The target was small nuclear ribonucleoprotein F.

Target sequence: MWLFPFLNGLTGKPVMVKLKWGMEYKGYLVSVDGYMNMQLANTEEYVDGALAGHLGEVLIRCNNVLYIRGVEEEEEDGEMRE

Starting antibody Fv, with each chain numbered sequentially: VH: QVQLKQSDAELVKPGASVKISCKASGYDFTDFFLHWVKQKPEQGLDWIGYIIPLNGVTKYNEKFKDKVTLTADKSSSTASMHLNSLTSEDSAVYFCKRTYAGEQYWGQGTTLTVSS VL: DILMTQSHKFMSTSVGDRVSITCKASQDVSLGLAWYQQKPGRSPKVLIYSASRRYTGVPDRFTGSGSGTDFTLTISNVQSEDLTDYFCQQSYGLTQTFGVGTKLELK

Predicted complex (target, then binder):
């Protein structure tokens, strides 16, 4: 579970999640469970880099994730985005 | 099949408090947000807020933050909404709903009547 | 708060017609818009989410369009069961706001 502290550090922050199938989700990471599954809020779906939909609240299963990263919105002082 | 079963209609006096419950079945209660919505007769809907049952985190519509407290009990798969200091303006039908990637399930509604 | 305005509280139509119900957001909500149908005494039922995606089981005659601030629900070939209330809801950000609704009535 060495990834668990990393994911908890992203809780409450905007993230980009890339799935193994190539889809990307951008949203706020609002919770992580004991299996490292993630609940996102205000989630946008991107296909080939283009906005494809607004899904709102989603659960992303850890086993479908290729990578996850924080999204910094050019806020030099680390301002949190909703 | 996903179901949200709400508690029965309430008739209460002004100044009292009430708790409206929403029992979930057919899914893992901690995997999804639960929202609460107010509807006065023949009027629009007001979003009250949500709770994340996994961790108890809540978000409230500012107009309800002093009226409403949301809780969730994982052991019984039940979310609850506590309304305090009731007035006639609180008379409405209250819904819980589960949202997931555009998918939505609504409770049947709980009618609250505040009357002297 | 993001205000959702439905300019017509009532709209008259006939079975078989095509009708369009509009919804305007007070600020950009991107694709974060849903349309609901509600019959008297019943819970709301989602028709459209993500502005234009039809929810499972919703008939093809219901179509959502728009993005940003201006959104439309179009009902082609109106059926008698469609003569009820419709409202929009924005879900952009962490909060939600509903339109006051449009009641579709028999002409």
């Amino acid at each position: 579970m060495w990834l668990f502290p990393f994911l908890n550090g992203l809780t409450g922050k905007p993230v980009m999640v890339k799935l193994k199938w190539g889809m990307e989700y951008k949203g706020y990471l609002v919770s992580v469970d004991g299996y490292m599954n993630m609940q996102l809020a205000n989630t946008e779906e991107y296909v080939d880099g283009a906005l494809a939909g607004h899904l709102g609240e989603v659960l992303i299963r850890c086993n479908n994730v290729l990578y996850i990263r924080g999204v910094e919105e050019e806020e030099e002082d680390g301002e949190m985005r909703e | 099949q996903v179901q949200l079963k709400q508690s029965d209609a309430e008739l209460v006096k002004p100044g009292a408090s009430v708790k409206i419950s929403c029992k979930a079945s057919g899914y893992d209660f901690t995997d999804f947000f639960l929202h609460w919505v107010k509807q006065k007769p023949e009027q629009g809907l007001d979003w009250i807020g949500y709770i994340i049952p996994l961790n108890g985190v809540t978000k409230y519509n500012e107009k309800f933050k002093d009226k409403v407290t949301l809780t969730a009990d994982k052991s019984s798969s039940t979310a609850s909404m506590h309304l305090n200091s009731l007035t006639s303006e609180d008379s409405a039908v209250y819904f819980c709903k589960r949202t997931y990637a555009g998918e939505q399930y609504w409770g049947q509604g709980t009618t609250l009547t505040v009357s002297s | 708060d993001i205000l959702m305005t439905q300019s017509h509280k009532f709209m008259s139509t006939s079975v078989g017609d095509r009708v369009s119900i509009t919804c305007k957001a007070s600020q950009d909500v991107s694709l974060g818009l849903a349309w609901y149908q509600q019959k008297p005494g019943r819970s709301p039922k989602v028709l459209i989410y993500s502005a234009s995606r039809r929810y499972t089981g919703v008939p093809d005659r219901f179509t959502g369009s728009g993005s940003g601030t201006d959104f439309t629900l179009t009902i082609s070939n109106v059926q008698s069961e469609d003569l009820t209330d419709y409202f929009c809801q924005q879900s952009y950000g962490l909060t939600q706001t509903f339109g006051v609704g449009t009641k579709l009535e028999l002409k």

All structures and binding effects described here were computed, and none was measured.

The first mutant carried heavy-chain H35Y, and its predicted affinity fell far below that of the starting design. In CDR-H1, H35 had made a hydrogen bond to the target's E57. The mutant could not be placed reliably on the target, perhaps because tyrosine was too long to reach that carboxylate without crowding it.

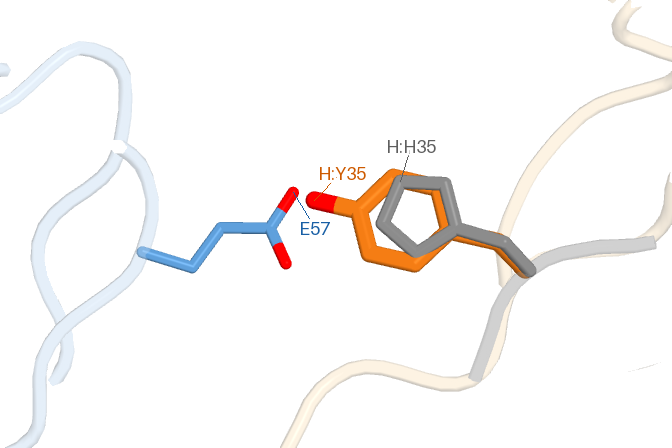
Heavy-chain H35Y is overlaid on the earlier pose beside target E57, with the old side chain gray, the new one orange and the target blue. Each close-up shows one of several predicted models, with close polar atoms joined by dashes; the text counts only contacts that most of the models share.

After light-chain G93S, the binder showed about the same predicted affinity as the starting design, which remained the running best. This CDR-L3 position bonded to target N42 through its backbone, something either residue could do. Light-chain S91 picked up hydrogen bonds to target N42 and H54, with no evident benefit.

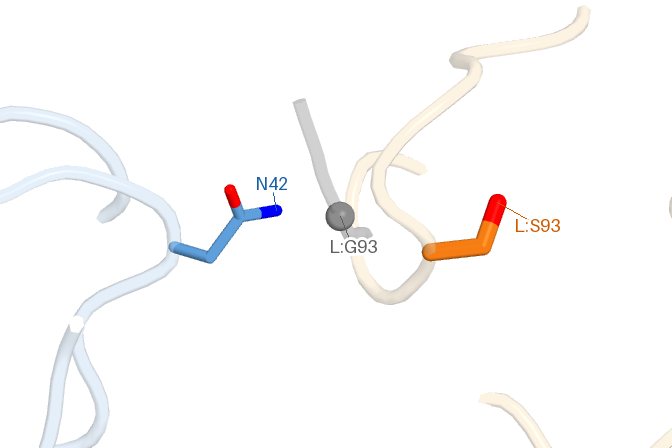
Light-chain G93S is shown with target N42.

Heavy-chain I52V was scored as a probable gain in binding and became the running best. Both side chains rested against target V30 from CDR-H2, while heavy-chain A101 gained a backbone hydrogen bond with target L55. Losing a methyl group may have let the loops settle more comfortably while preserving the hydrophobic contact.

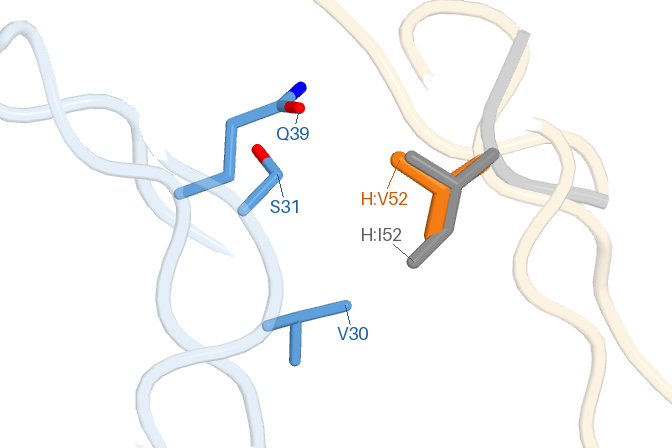
Heavy-chain I52V is shown with target V30, S31 and Q39.

There was reason to expect that light-chain S50H made binding much weaker. In CDR-L2, the serine had lain against target H54 and hydrogen-bonded to its backbone. No dependable model of the complex emerged with histidine, which suggested that a ring did not fit so close to the target's main chain.

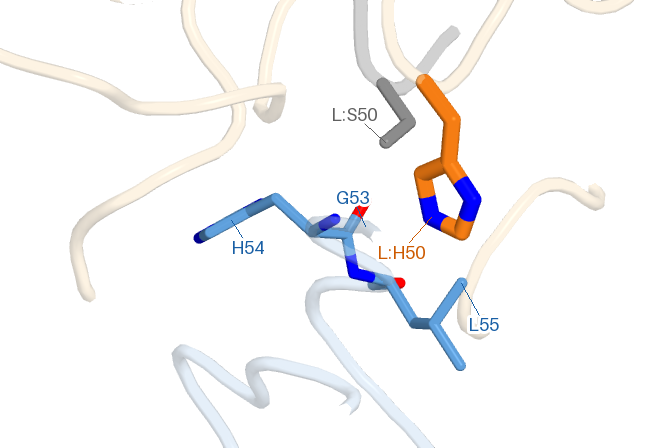
Light-chain S50H is overlaid on the earlier pose with target G53, H54 and L55.

Predicted affinity following light-chain G32Y dropped sharply against the running best. The CDR-L1 glycine had only grazed target H54, and the mutant's binding position was uncertain. What looked like an underused site probably had too little room for an aromatic ring.

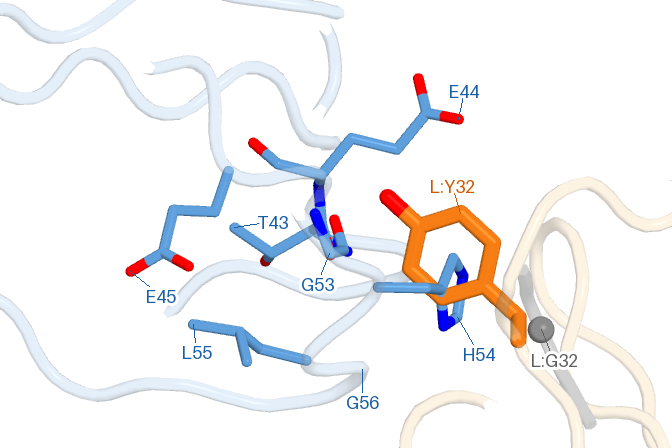
Light-chain G32Y is overlaid on the earlier pose near target E44, E45 and G53 through G56.

After heavy-chain F33Y, the binder showed a large predicted loss in affinity. In CDR-H1, F33 had nestled among target V30, Q39, A41 and E57, but the tyrosine mutant found no convincing docked position. The only addition was a hydroxyl, which may have clashed or been buried without a hydrogen-bonding partner.

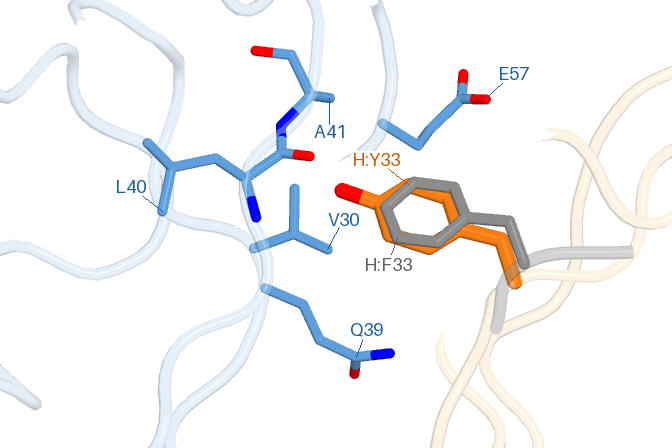
Heavy-chain F33Y is overlaid on the earlier pose with target V30, Q39, L40, A41 and E57.

Heavy-chain V52I with light-chain Y55Q gave a probably worse binder, by the calculation, and was not kept. The restored isoleucine still touched target V30, and light-chain position 55 in CDR-L2 had no lasting target contact with either residue. The backbone bond to target N42 moved from light-chain G93 to Y92. The loss agreed with the earlier preference for valine, although the contacts did not explain it and the share of Y55Q was unknown.

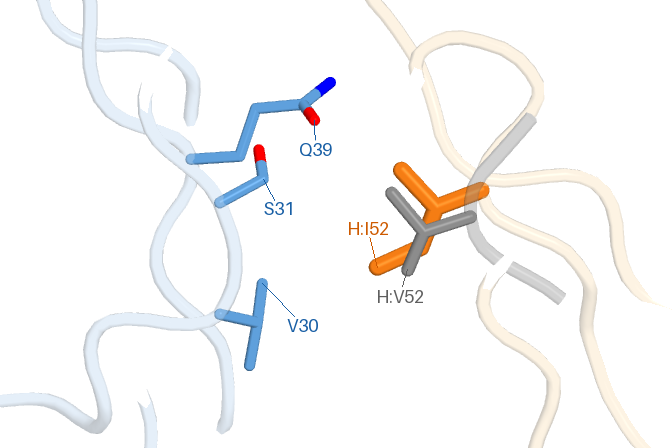
Heavy-chain V52I is shown with target V30, S31 and Q39.

Light-chain S91T/Q96Y was expected to make binding stronger, and this mutant became the running best. Both CDR-L3 positions had previously only brushed the target. T91 now bonded through its backbone to target N42 and H54 and through its side chain to H54, while Y96 hydrogen-bonded to target E57. Heavy-chain T30 lost a backbone bond to target Q39. The new polar contacts plausibly outweighed that loss, but neither edit was tested alone.

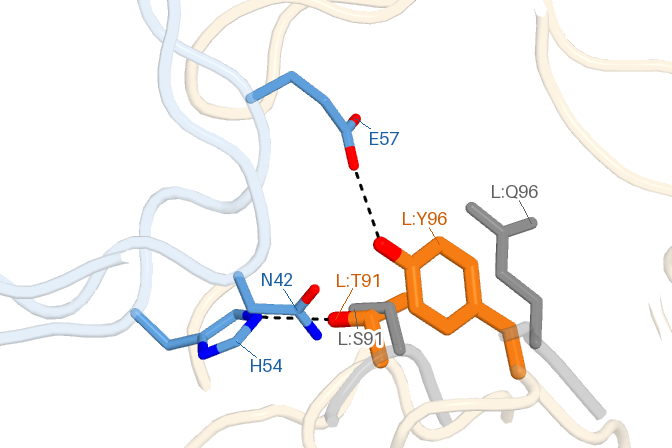
Light-chain S91T/Q96Y is shown with target N42, H54 and E57.

With the running best as reference, modelled affinity decreased following heavy-chain Y100W with light-chain Y96E. In CDR-H3, tryptophan kept the tyrosine's packing against target V58 and L59 but lost its hydrogen bond to the L59 backbone. In the light chain, E96 replaced a hydrogen bond to target E57 with a nearby negative charge. Either the missing bonds or the repulsion could have accounted for the decline.

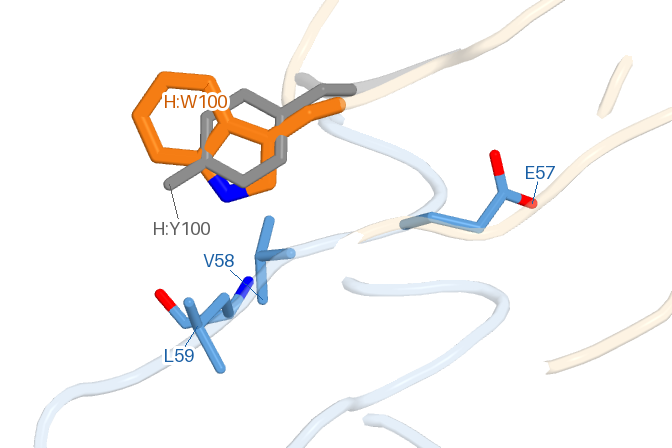
Heavy-chain Y100W is shown with target E57, V58 and L59.

After light-chain L31I, the binder showed a predicted loss relative to the running best. Like leucine, isoleucine lay against target L51 and G53 from CDR-L1, and new contacts even appeared elsewhere. The contacts therefore left the loss unexplained, though branching nearer the backbone may have suited this surface less well.

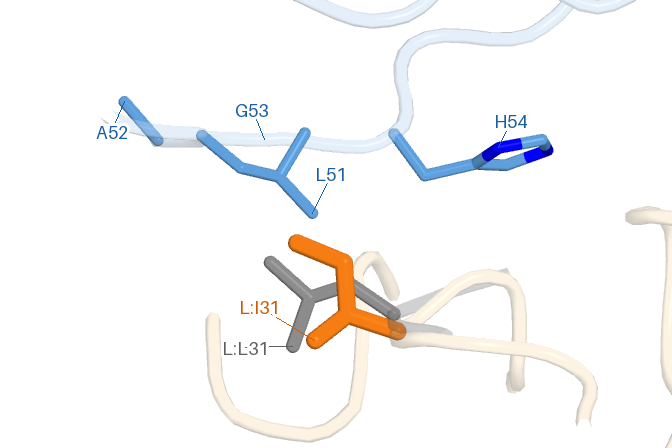
Light-chain L31I is shown with target L51, A52, G53 and H54.

Light-chain L31W came out of the modelling as probably a far worse binder. Leucine's fit against target L51 and G53 gave way to a complex with no trustworthy arrangement. Taken with the isoleucine result, this suggested that the site depended on leucine's size and shape, beyond hydrophobicity alone.

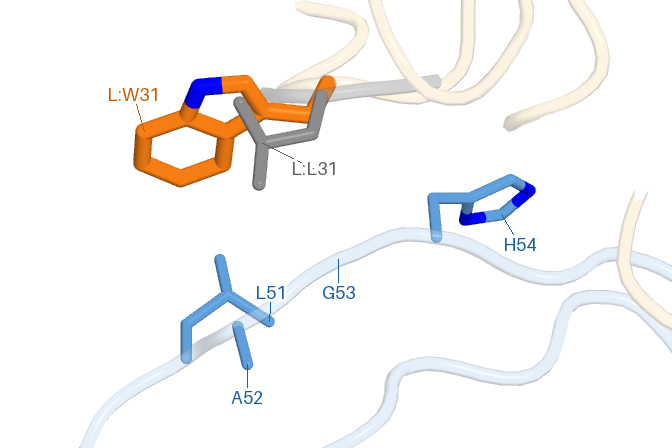
Light-chain L31W is shown with target L51, A52, G53 and H54.

There was reason to expect that light-chain G32S/G93R weakened binding. S32 gained packing and a hydrogen bond with target H54, but R93 lost the glycine's backbone bond to target N42 and found no stable partner. Light-chain T91 also let go of N42, and Y96 of target E57. CDR-L3 may have been displaced, though either edit could have been responsible.

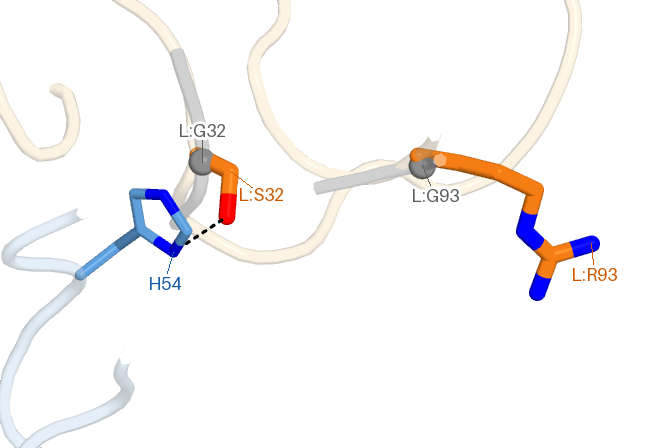
Light-chain G32S/G93R is shown with target H54.

Predicted affinity increased following heavy-chain Y100N, which was carried into the running best. Asparagine gave up the ring's packing on target V58 and L59 but kept a hydrogen bond to the L59 backbone. Heavy-chain F32, F33 and H35 gained packing on target L59, L40 and E57 respectively, while light-chain T91 and G93 lost their bonds to target N42. A smaller polar residue may have let CDR-H1 move closer. Together with the tryptophan mutant, this suggested that the hydrogen bond mattered more here than aromatic bulk.

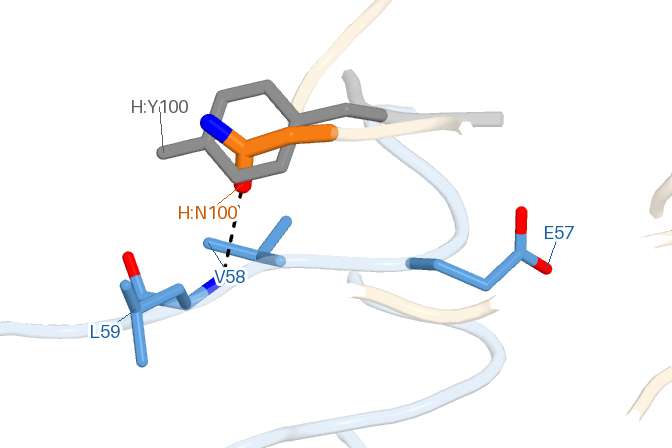
Heavy-chain Y100N is shown with target E57, V58 and L59.

After heavy-chain F33Y was made on this newer background, the binder showed a steep fall in predicted affinity. F33 had been lying against target V30, L40, A41 and E57, and once again the tyrosine mutant could not be positioned with confidence. The repeat supported the inference that this site had no place for a hydroxyl.

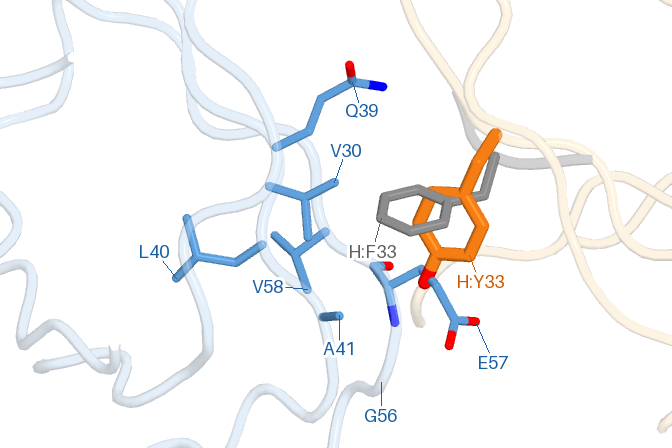
Heavy-chain F33Y is overlaid on the earlier pose with target V30, L40, A41 and E57 among the surrounding residues.

Light-chain L31F/S50P was computed to give a much poorer binder than the running best. F31 retained contact with target L51 but lost G53. P50 touched target H54 but, lacking a hydrogen-bond donor, gave up the serine's bond to its backbone. Light-chain Y49 took over that bond, while T91 lost its side-chain bond to H54. Both positions had resisted other substitutions, so the loss could not be assigned to either edit.

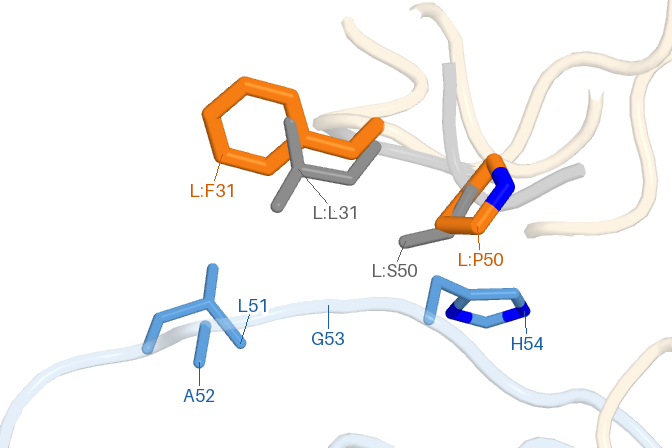
Light-chain L31F/S50P is shown with target L51, A52, G53 and H54.

The best design overall combined heavy-chain I52V/Y100N with light-chain S91T/Q96Y. It had a confidently modelled interface and was predicted to bind far better than the starting design.

Final sequence: VH: QVQLKQSDAELVKPGASVKISCKASGYDFTDFFLHWVKQKPEQGLDWIGYIVPLNGVTKYNEKFKDKVTLTADKSSSTASMHLNSLTSEDSAVYFCKRTNAGEQYWGQGTTLTVSS VL: DILMTQSHKFMSTSVGDRVSITCKASQDVSLGLAWYQQKPGRSPKVLIYSASRRYTGVPDRFTGSGSGTDFTLTISNVQSEDLTDYFCQQTYGLTYTFGVGTKLELK

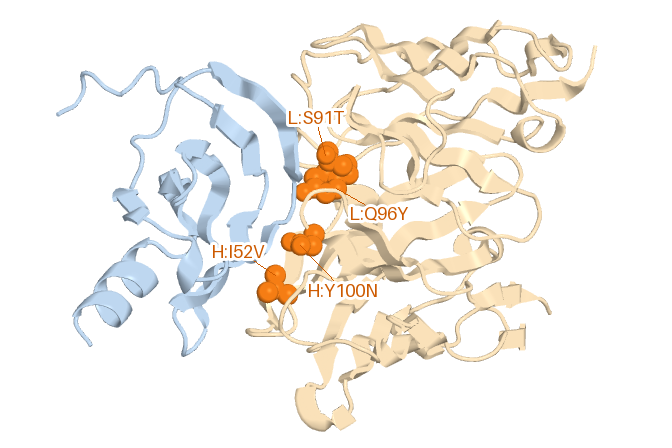
The whole final complex is shown with the target pale blue, the binder pale orange and the side chains that differ from the start as orange spheres.

The predictions favored a binder that surrounded target E57 with neutral hydrogen-bonding partners: heavy-chain H35 and T99, the backbone of heavy-chain A101, and light-chain Y96. Beside these, the patch around target V30, L40 and A41 was best served by phenylalanine at heavy-chain 33 and a compact valine at heavy-chain 52. At target L59, the preference was for a small polar residue such as heavy-chain N100 bonding to the backbone, with heavy-chain D31 and F32 supplying the packing.

Along target L51 to H54, the predictions favored leucine at light-chain 31, a small donor such as serine at light-chain 50 and glycine at light-chain 32, with light-chain T91 bonding to H54. Salt bridges from heavy-chain D31 to target R61 and from light-chain R53 to target E45 completed the final model, although no edit tested them. Bonds to target N42 appeared dispensable.

The clearest things to avoid were tyrosine at heavy-chain 33 or 35, rings at light-chain 31, 32 or 50, and even the modest change to isoleucine at light-chain 31. An acidic residue facing target E57 also looked unfavorable, though it was tried only alongside another edit.